Three phenylalanines, spaced four residues apart along a helix and into the loop that follows, give this binding site its most distinctive feature: an oily, aromatic face. They belong to the target, a DUF1795 domain-containing protein from Bacteroidota. Beside them lie strands and loops that offer many more polar groups. The binder is a minibinder of 63 residues folded as three helices. Every structure and every outcome reported here was computed, and none was measured in a laboratory.

Target sequence: MKHLLIAGLLCSILISWKFDPVELEKKEILEGKVEILLPKHFGIMPEEMLLLKYPSENRPTLVYSDENGTVNIAFNLTASRASQQQLESYKKVFISTFKSSFPTAEWEGNGIKEINGRKVGYLEVVTQAIDTKIYNLLFFTDLDGRLLICTFNCTVENRVEWNEPGKRIFNSLTIK

Starting design: MTKEEQKALREEIRRESEKLERKIREATAGKDPDLVDAIVAFLAHNPYFIAPAILYRSIKEDR

Predicted complex (target, then binder):
């Protein structure tokens, strides 16, 4: 009897910790041109953290993160011209650049995927930072004739919690 | 994290960022400059590619 009660309590605790999923909510960003699911508890990165994390003025247009900055989603609407027909070419440039810059990277996938009526290029790669490995899901498409680059990043330690939510965020991308 | 440690961390990130930027620009020689700058922004100018765990500890200790 006591062992069954203890086991039941431990299972409830483990289930609660394991099944507290990341809540996502729909956001309109980039002047309403993009709709995407973002974590409910994420906010726009504060200026103090931006200065620490992105010291160059050449930085992403918009960054959403958890309060500690350990999981983030970044967007850059670039000056590069882009179209649906150019995504394969851009994918090849991204892949060759990552391979040259991170020769020890661990590749998990790449492709062109139809998402909400639009082709979206993507790559998944684990890169080595100074102190840990980083999972990167980079995805990109055209927005008003320009290349939109999006990233979802987390340390590999966060993947147990964030691998599925990162995929849901990617698959929610909608160009209006 | 102390002010001295924060300064040392920012300098280490800066050095690694500059090294990575050089690698990226060499790998993308002859490509569209706007594309190259965008890649540099997401990789070399993004501390999450350089030192994410150190930054996490710094934020936790200050907050």
């Amino acid at each position: 009897m006591k062992h069954l009660l203890i086991a039941g309590l431990l299972c409830s605790i483990l289930i609660s910790w394991k099944f507290d999923p990341v809540e996502l909510e729909k956001k309109e960003i980039l002047e309403g041109k993009v709709e995407i699911l973002l974590p409910k508890h994420f906010g726009i990165m504060p200026e103090e953290m931006l200065l620490l994390k992105y010291p160059s003025e050449n930085r992403p247009t918009l960054v959403y993160s958890d309060e500690n900055g350990t999981v983030n989603i970044a967007f850059n609407l670039t000056a590069s011209r882009a179209s649906q027909q150019q995504l394969e070419s851009y994918k090849k440039v991204f892949i060759s650049t990552f391979k040259s810059s991170f020769p020890t990277a661990e590749w998990e996938g790449n492709g062109i995927k139809e998402i909400n009526g639009r082709k979206v290029g993507y790559l998944e790669v684990v890169t080595q930072a100074i102190d840990t490995k980083i999972y990167n899901l980079l995805f990109f498409t055209d927005l008003d004739g320009r290349l939109l680059i999006c990233t979802f990043n987390c340390t590999v330690e966060n993947r147990v919690e964030w691998n599925e939510p990162g995929k849901r965020i990617f698959n929610s991308l909608t160009i209006k | 994290m102390t002010k001295e440690e924060q300064k040392a961390l920012r300098e280490e990130i800066r050095r690694e960022s500059e090294k990575l930027e050089r690698k990226i620009r060499e790998a993308t020689a002859g490509k569209d400059p706007d594309l190259v700058d965008a890649i540099v922004a997401f990789l070399a100018h993004n501390p999450y590619f350089i030192a994410p765990a150190i930054l996490y500890r710094s934020i936790k200790e200050d907050r």

The three phenylalanines are target Phe94, Phe98 and Phe102. In the starting design, binder Leu35 and Ile39 on helix 2 met Phe94, Leu43 met Phe98, and Leu20 on helix 1 met Phe102. Helix 3 lay near target Met49, Leu52 and Ile130, and Arg63 at the binder's end formed a salt bridge with target Glu48. This design was the first current lead. Each round was compared with the lead of the moment, which was replaced only by a design that ranked higher.

## Round 1: His45Gln/Ala51Met

The first round changed binder His45, late in helix 2, to glutamine and Ala51, early in helix 3, to methionine. It ranked level with the current lead, which was kept. His45 had rested on target Ser56 and hydrogen-bonded to the backbone of Asn58. Gln45 turned to Pro60, Ile149 and Thr151, with a hydrogen bond to Thr151. Met51 touched Met49 and Leu52, where Ala51 had touched Ile130. The whole binder also shifted, bringing helix 1 against Pro55 but away from Thr97. These gains and losses may have roughly cancelled.

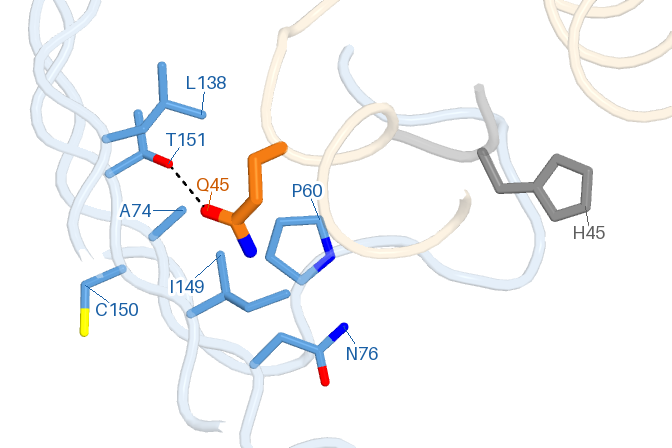
His45Gln near target Pro60, Ile149 and Thr151, with the old side chain in gray, the new one in orange and target residues in blue. Here and below, any dashes link polar atoms that lie close in one sampled model; the text follows the consensus of the predictions, so the two can differ.

## Round 2: Glu16Asn/Lys60Pro

This round placed asparagine at Glu16, midway along helix 1, and proline at Lys60, near the end of helix 3. The pair was predicted to bind more weakly, and neither substitution was kept. Glu16 had lain against target Ile130, a contact the shorter asparagine lost. Lys60 had hardly reached Asn68, and proline did not reach the target at all. The pose shifted, and contacts from Glu12 to Ile130, Ile24 to Thr97 and Asn46 to Tyr54 disappeared. Proline fits poorly inside a helix, which may have contributed, but the two substitutions were not tested apart.

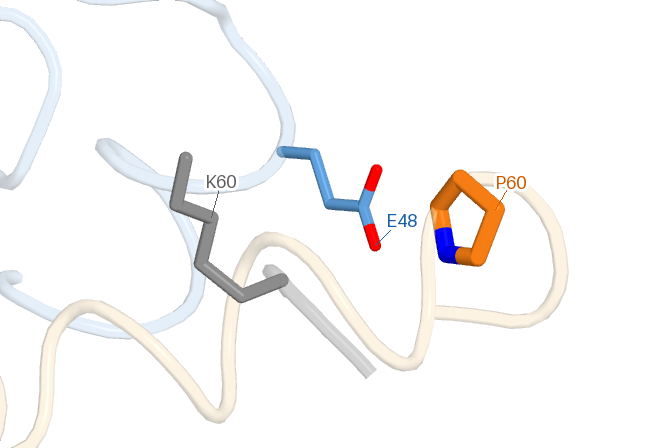
Lys60Pro on helix 3, with target Glu48.

## Round 3: Ala38Gly/Tyr48Phe/Phe49Tyr

Three substitutions came together here: glycine for Ala38 on helix 2, and a swap of the neighboring aromatics Tyr48 and Phe49 in the loop before helix 3. The design ranked far higher, and all three substitutions passed into the new current lead. Phe49 had touched only target Asn136. Tyr49 lay among Thr70, Thr132, Ile134, Asn153, Cys154 and Thr155. Its side chain hydrogen-bonded to Asn72 and Asn153 and to the backbone of Thr70 and Asn153, while its own backbone bonded to Lys53 and Asp131.

Phe48 now met Ile130 and Asp131, whereas Tyr48 had met Lys53, Gly69 and Asn72. Gly38 gave a backbone hydrogen bond to Asn76 in place of alanine's contact with Thr78. The pose moved as well, and helix 1 gained Pro55 and Ser56, much as it had in Round 1 without a rise in rank. Tyrosine's added polarity probably suited the polar surroundings of position 49, although the three substitutions cannot be credited separately.

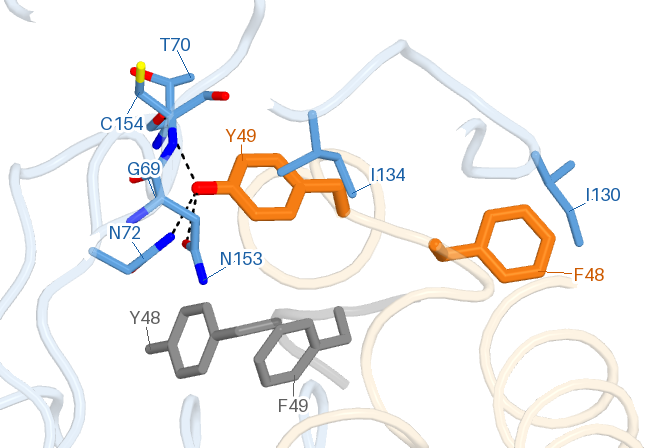
Phe49Tyr and Tyr48Phe beside target Thr70, Asn72, Ile130 and Asn153.

## Round 4: Phe42Ala/Pro47Ala

Two helix 2 residues, Phe42 and Pro47, were both changed to alanine. The result was predicted to bind more tightly, a plain gain, and both alanines joined the current lead. Phe42 had covered target Ile149 and Thr151, while Ala42 only grazed them and Leu138. Ala47 kept the backbone-to-backbone hydrogen bond with Ile130 that Pro47 had made. Elsewhere, Ala27 gained Thr97 and His45 gained a hydrogen bond to Asn153, but Gly38 lost its bond to Asn76 and Tyr49 lost its side-chain bond to Asn153. The contacts do not explain the improvement, since the most obvious local change was a loss.

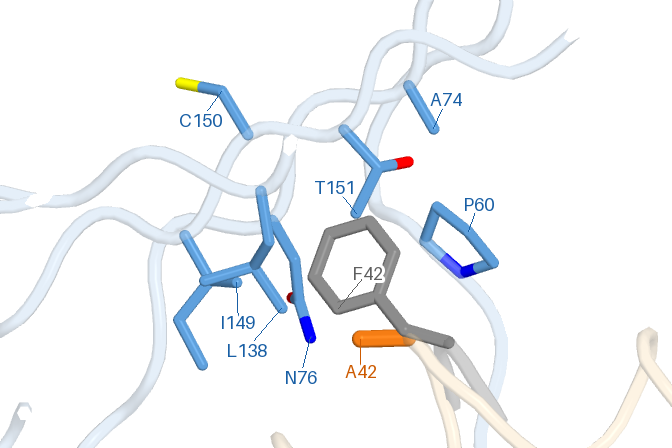
Phe42Ala facing target Leu138, Ile149 and Thr151.

## Round 5: Arg14Lys/Glu21Ser/Arg57Leu

Two substitutions fell on helix 1, Arg14Lys and Glu21Ser, and one on helix 3, Arg57Leu. The predicted effect was neutral, and the current lead stayed as it was. Lys14 settled against target Pro55, which Arg14 had only brushed. Ser21 lost the hydrogen bond that Glu21 had made to Ser56, perhaps because serine is shorter. Position 57 hardly touched Asn68 with either side chain. Leu43 also lost its contact with Phe102.

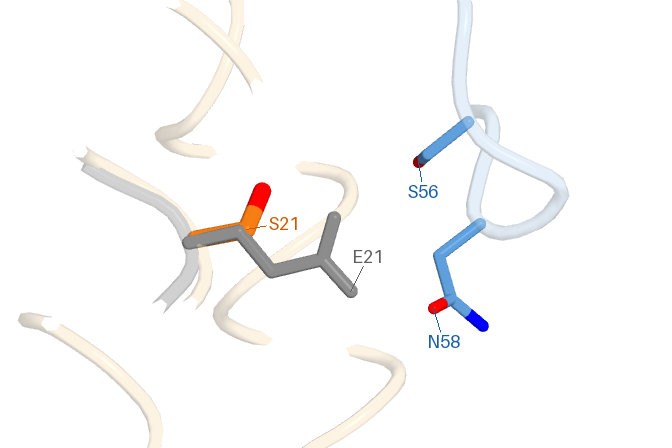
Glu21Ser near target Ser56 and Asn58.

## Round 6: Thr28Asn/Gly38Thr/Phe48Met

Asparagine replaced Thr28 at the end of helix 1, threonine replaced Gly38 on helix 2, and methionine replaced Phe48 in the loop. The design ranked about the same as the current lead, and nothing was carried forward. Thr28 had rested on target Thr97, and Asn28 hydrogen-bonded to it. Thr38 filled space against Asn76 and Thr78 and bonded to Thr78, where glycine had made only slight contact. Met48 stayed on Ile130 but left Asp131. Ile24 gained Thr97, while Val40 lost Asn58 and Asp34 lost Ser80. Methionine's nonpolar side chain probably remained acceptable beside Ile130.

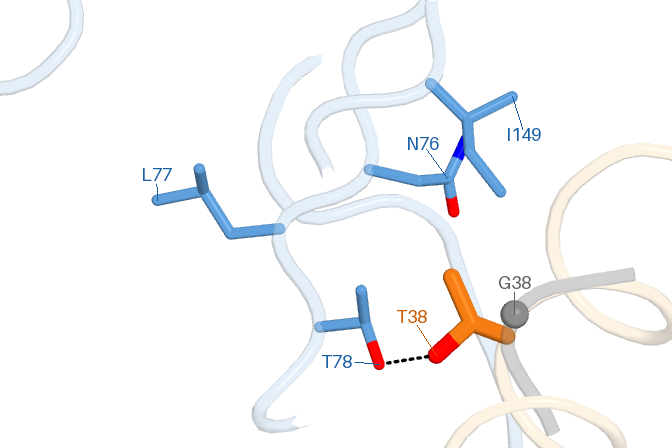
Gly38Thr beside target Asn76, Thr78 and Ile149.

## Round 7: Val40Asn/His45Phe/Phe48Asn

This set put asparagine at Val40 on helix 2, phenylalanine at His45, and asparagine at Phe48. No real change in rank was predicted, so the current lead stood. Asn40 made less contact with target Asn58 than valine had. Phe45 stayed on Tyr54 and spread to Ile134 and Asn153, giving up histidine's hydrogen bond to Asn153. Asn48 scarcely reached Ile130 and Asp131. Tyr49 gained hydrogen bonds to Asn153 and to the backbone of Cys154, while Arg25 lost its bond to Asn58. The larger aromatic contact at position 45 may have made up for the smaller side chain at 48.

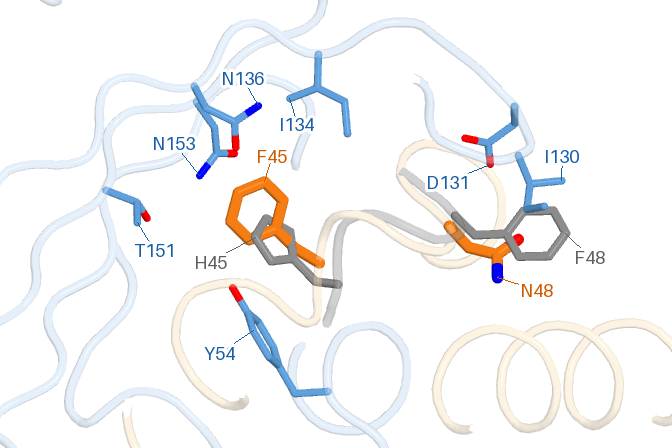
His45Phe and Phe48Asn with target Tyr54, Ile130, Ile134 and Asn153.

## Round 8: Asp32Tyr/Asp37Arg/Leu55Ile

Tyrosine replaced Asp32 in the loop between helices 1 and 2, arginine replaced Asp37 on helix 2, and isoleucine replaced Leu55 on helix 3. The design ranked lower, and the current lead was retained. Asp32 had hydrogen-bonded to target Ser80, and Tyr32 found no partner. Arg37 still lay against Asn58, as Asp37 had, and Ile55 still met Leu52. Contacts from Arg25 and Ala41 to Asn58, and from Thr28 to Thr97, were lost. The reversed charge at position 37 may have been unhelpful, but the round did not separate it from the other two substitutions.

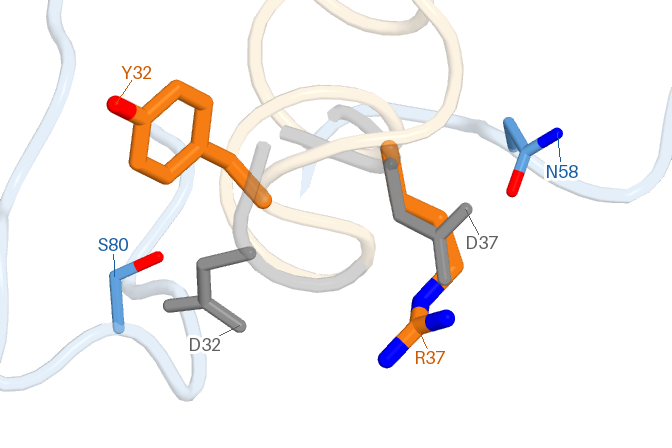
Asp37Arg and Asp32Tyr near target Asn58 and Ser80.

## Round 9: Asp37Asn/Asn46Gln

Two helix 2 residues changed, Asp37 to asparagine and Asn46 to glutamine. The design ranked on a par with the current lead, which did not change. Asn37 kept the contact with target Asn58, where a negative charge may matter little because that neighbor is neutral. Gln46 held everything Asn46 had, namely Phe102, Ile134 and a hydrogen bond to Thr127, and added a bond to Asn136. Against that, His45 lost its bond to Asn153.

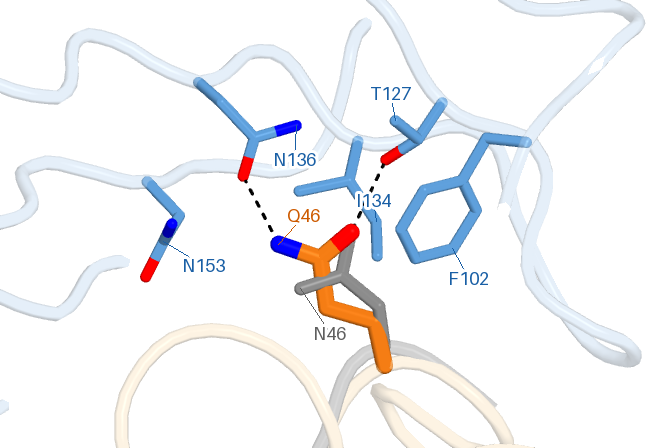
Asn46Gln among target Phe102, Thr127, Ile134 and Asn136.

## Round 10: Glu16Gln/Asp32Asn

Both substitutions turned an acid into its amide, at Glu16 on helix 1 and at Asp32 in the following loop. Predicted binding was essentially unchanged, and the current lead remained. Gln16 stayed against target Ile130, and Asn32 kept the hydrogen bond to Ser80. Size was nearly preserved while charge was removed, which suggests that neither position depended on its negative charge.

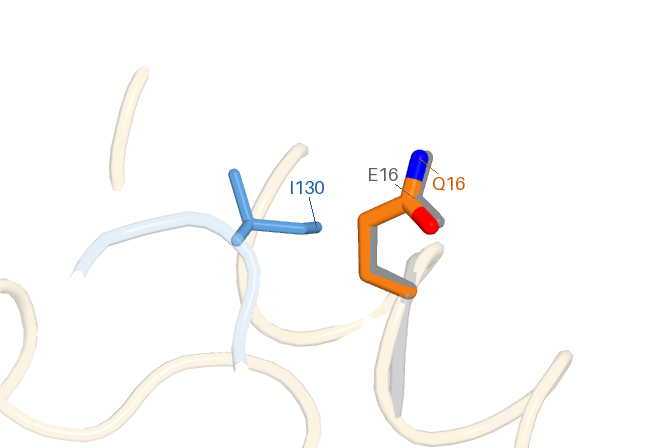
Glu16Gln against target Ile130.

## Round 11: Phe48Tyr/Leu55His

Here the loop residue Phe48 became tyrosine and Leu55 on helix 3 became histidine. The design was rated equal to the current lead and was not carried forward. Tyr48 met target Ile130 and Asp131 just as phenylalanine had, probably because the two are similar in size and aromaticity. His55 kept leucine's contact with Leu52. Nearby, His45 exchanged its hydrogen bond to Asn153 for one to Asn136 and gained Ile134, while Asn46 lost Ile134.

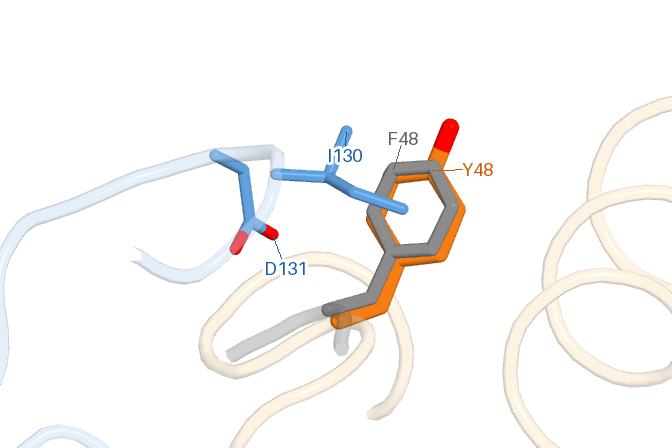
Phe48Tyr at target Ile130 and Asp131.

## Round 12: Asp37Asn/His45Gln/Tyr49Trp

Asparagine at 37 and glutamine at 45, both on helix 2, were joined by tryptophan at loop position 49. The predicted effect was again neutral, leaving the current lead in place. Trp49 kept target Thr70, Thr132, Ile134 and Asn153, a side-chain hydrogen bond to the backbone of Thr70, and its own backbone bond to Asp131. It gave up Cys154, Thr155 and the bonds to Asn72, Lys53 and the backbone of Asn153. Gln45 lost Asn153 but hydrogen-bonded to Tyr54 and touched Lys53, and Asn37 stayed on Asn58. Tryptophan is also a large aromatic with some polarity, which may be why it was tolerated.

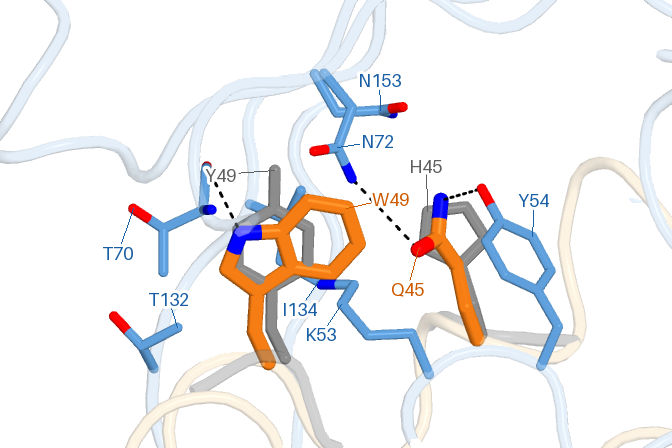
Tyr49Trp and His45Gln with target Lys53, Tyr54, Thr70 and Asn153.

## Round 13: Asp32Pro/Leu55Val/Ile59Arg

Proline went into the loop at Asp32, while valine and arginine replaced Leu55 and Ile59 on helix 3. The design neither gained nor lost rank to any clear degree, and the current lead was kept. Pro32 lost the hydrogen bond to target Ser80. Val55 still met Leu52. Arg59 formed a salt bridge with Glu48, which Ile59 had scarcely reached. His45 moved from Tyr54 and Asn153 to Ile134 and Asn136, and Ala27 lost Thr97. The new pairing of opposite charges may have offset the loss at position 32.

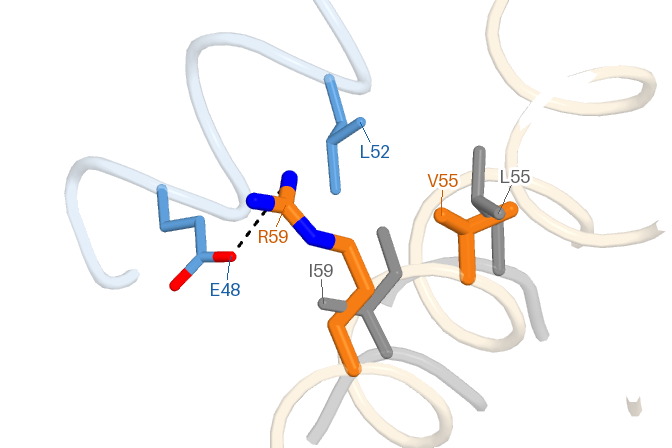
Ile59Arg and Leu55Val beside target Glu48 and Leu52.

## Round 14: His45Lys/Phe48Arg/Ile50Glu

Three charged residues were introduced: lysine at 45 on helix 2, arginine at 48 in the loop, and glutamate at 50 at the start of helix 3. Rank was about the same, and the current lead did not change. Lys45 kept target Tyr54 and the hydrogen bond to Asn153, and also touched Lys53. Arg48 stayed on Ile130 and formed a salt bridge with Asp131, a natural match of opposite charges. Glu50 kept its backbone bond to Asp131 and its contact with Thr132, gaining Thr155. Tyr49 lost Cys154.

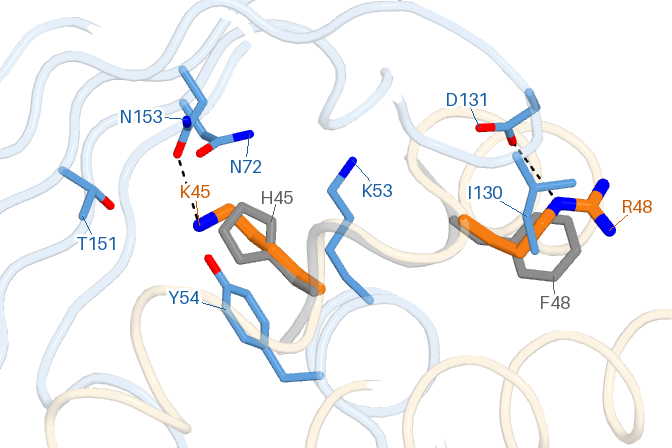
His45Lys and Phe48Arg near target Tyr54, Ile130, Asp131 and Asn153.

## Round 15: Leu20Thr/Leu43Val/Arg57Asn

Threonine replaced Leu20 on helix 1, valine replaced Leu43 on helix 2, and asparagine replaced Arg57 on helix 3. The design matched the current lead in rank and was set aside. Thr20 still touched target Phe102, and Val43 still touched both Phe98 and Phe102, so some reduction in size seemed tolerable against these aromatics. Asn57 gained a hydrogen bond to Asn68, which Arg57 had barely approached. Tyr56 lost Leu52.

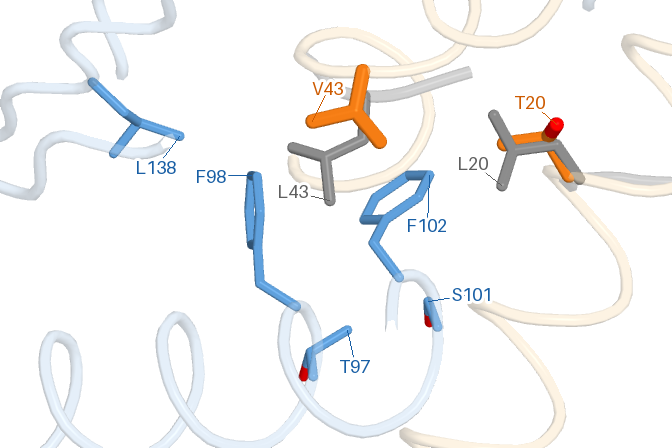
Leu43Val and Leu20Thr against target Phe98 and Phe102.

## Round 16: His45Ser/Asn46Gln/Tyr49Arg

Serine at 45 and glutamine at 46, both on helix 2, accompanied arginine at loop position 49. No meaningful difference was predicted, and the current lead stood. Arg49 came near target Lys53, a like charge, and lost Thr70 packing, Cys154, Thr155 and the bond to Asn72. It nevertheless kept side-chain hydrogen bonds to the backbone of Thr70 and Asn153 and added one to the Asn153 side chain. That bonding may have balanced the repulsion. Ser45 kept Tyr54 but lost Asn153, and Gln46 again added Asn136.

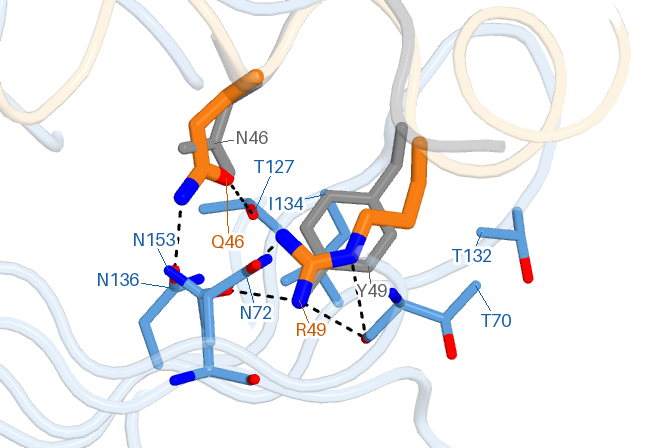
Tyr49Arg and Asn46Gln with target Thr70, Thr127, Asn136 and Asn153.

## Round 17: Glu21Phe/Asp34His/Tyr49Lys

Phenylalanine replaced Glu21 on helix 1, histidine replaced Asp34 at the start of helix 2, and lysine replaced Tyr49. The outcome was level with the current lead, and none of the three was adopted. Phe21 lay against target Ser56 instead of hydrogen-bonding to it, and His34 kept Ala79 and Ser80. Lys49 also sat near Lys53. It lost the bonds to Asn72 and to the backbone of Thr70 and Asn153, but bonded to the Asn153 side chain and kept Thr70, Thr132, Ile134, Cys154 and Thr155. Lysine's length and polarity may have preserved enough contact to offset the like charge.

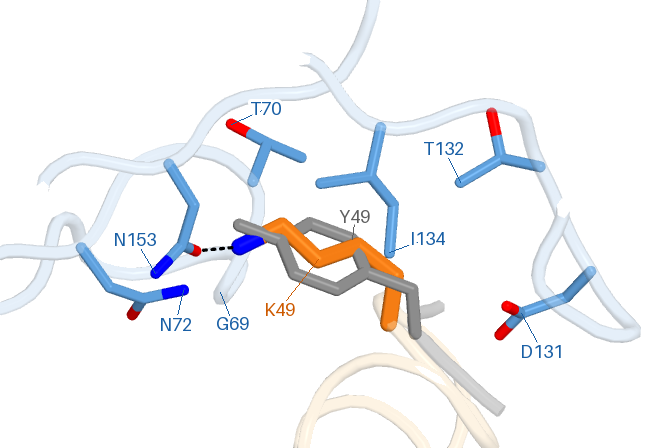
Tyr49Lys among target Thr70, Asn72, Ile134 and Asn153.

## Round 18: Ile39Lys/Val40Thr/Leu55Ile

Lysine and threonine replaced the helix 2 neighbors Ile39 and Val40, and isoleucine replaced Leu55 on helix 3. The design ranked far lower, and the current lead was kept. Ile39 had rested on target Phe94, whereas Lys39 only skimmed Asn58. Thr40 left Asn58 for Thr78 and hydrogen-bonded to Ser80. Ile55 kept Leu52. The pose shifted, and Arg25 lost Asn58, Asp32 lost Ser80, and Asp34 lost Ala79. A charged side chain probably suited the oily surface at Phe94 badly, though the three substitutions were made together.

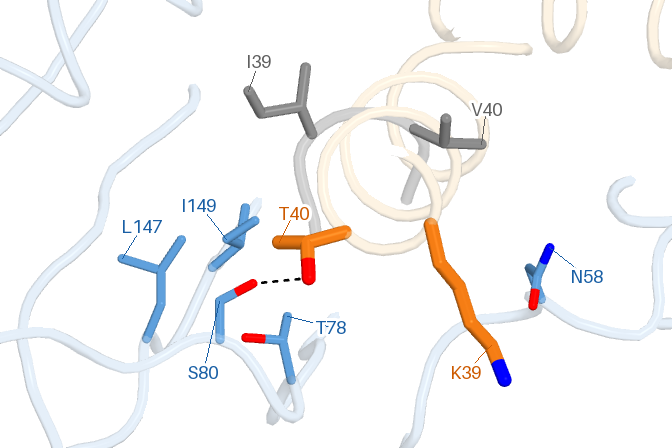
Ile39Lys and Val40Thr with target Asn58, Thr78 and Ser80.

## The best design

The best design overall was the lead set in Round 4, carrying Ala38Gly, Phe42Ala, Pro47Ala, Tyr48Phe and Phe49Tyr. It ranked far higher than the starting design.

Final design: MTKEEQKALREEIRRESEKLERKIREATAGKDPDLVDGIVAALAHNAFYIAPAILYRSIKEDR

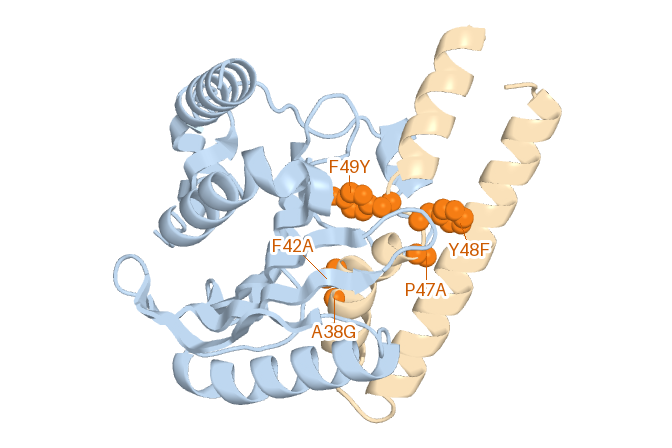
The whole complex, with the target in pale blue, the binder in pale orange, and the side chains that differ from the start as orange spheres.

## What this target wants from a binder

The predictions favor a nonpolar helix 2 face against target Phe94, Phe98 and Phe102. Position 39 should stay oily, since the round that placed lysine there fell furthest, although two other substitutions came with it. Positions 20 and 43 need only modest contact, and threonine and valine served there.

Position 49 favors a long side chain that can both fill space and hydrogen-bond near Thr70 and Asn153. Tyrosine arrived with the largest gain, in company with two other substitutions, and tryptophan, arginine and lysine each held level in mixed sets. Position 48 was forgiving: aromatic, nonpolar, polar and positively charged residues all held rank beside Ile130 and Asp131. Position 45 was similarly tolerant. At 46, a polar side chain able to bond to Thr127 is a sensible choice, and both asparagine and glutamine did so.

Large side chains are not always better. Alanine at 42 came with a gain, shared with alanine at 47, despite lost contact. Near Glu48, positive charge on helix 3 is chemically apt, but adding arginine at 59 brought no visible benefit.

The predictions advise caution with proline at 60 and asparagine at 16, which fell together, and with tyrosine at 32 and arginine at 37, which fell alongside isoleucine at 55. Milder changes at 16, 32 and 37 were neutral. Whether any of these designs binds the real protein remains unknown.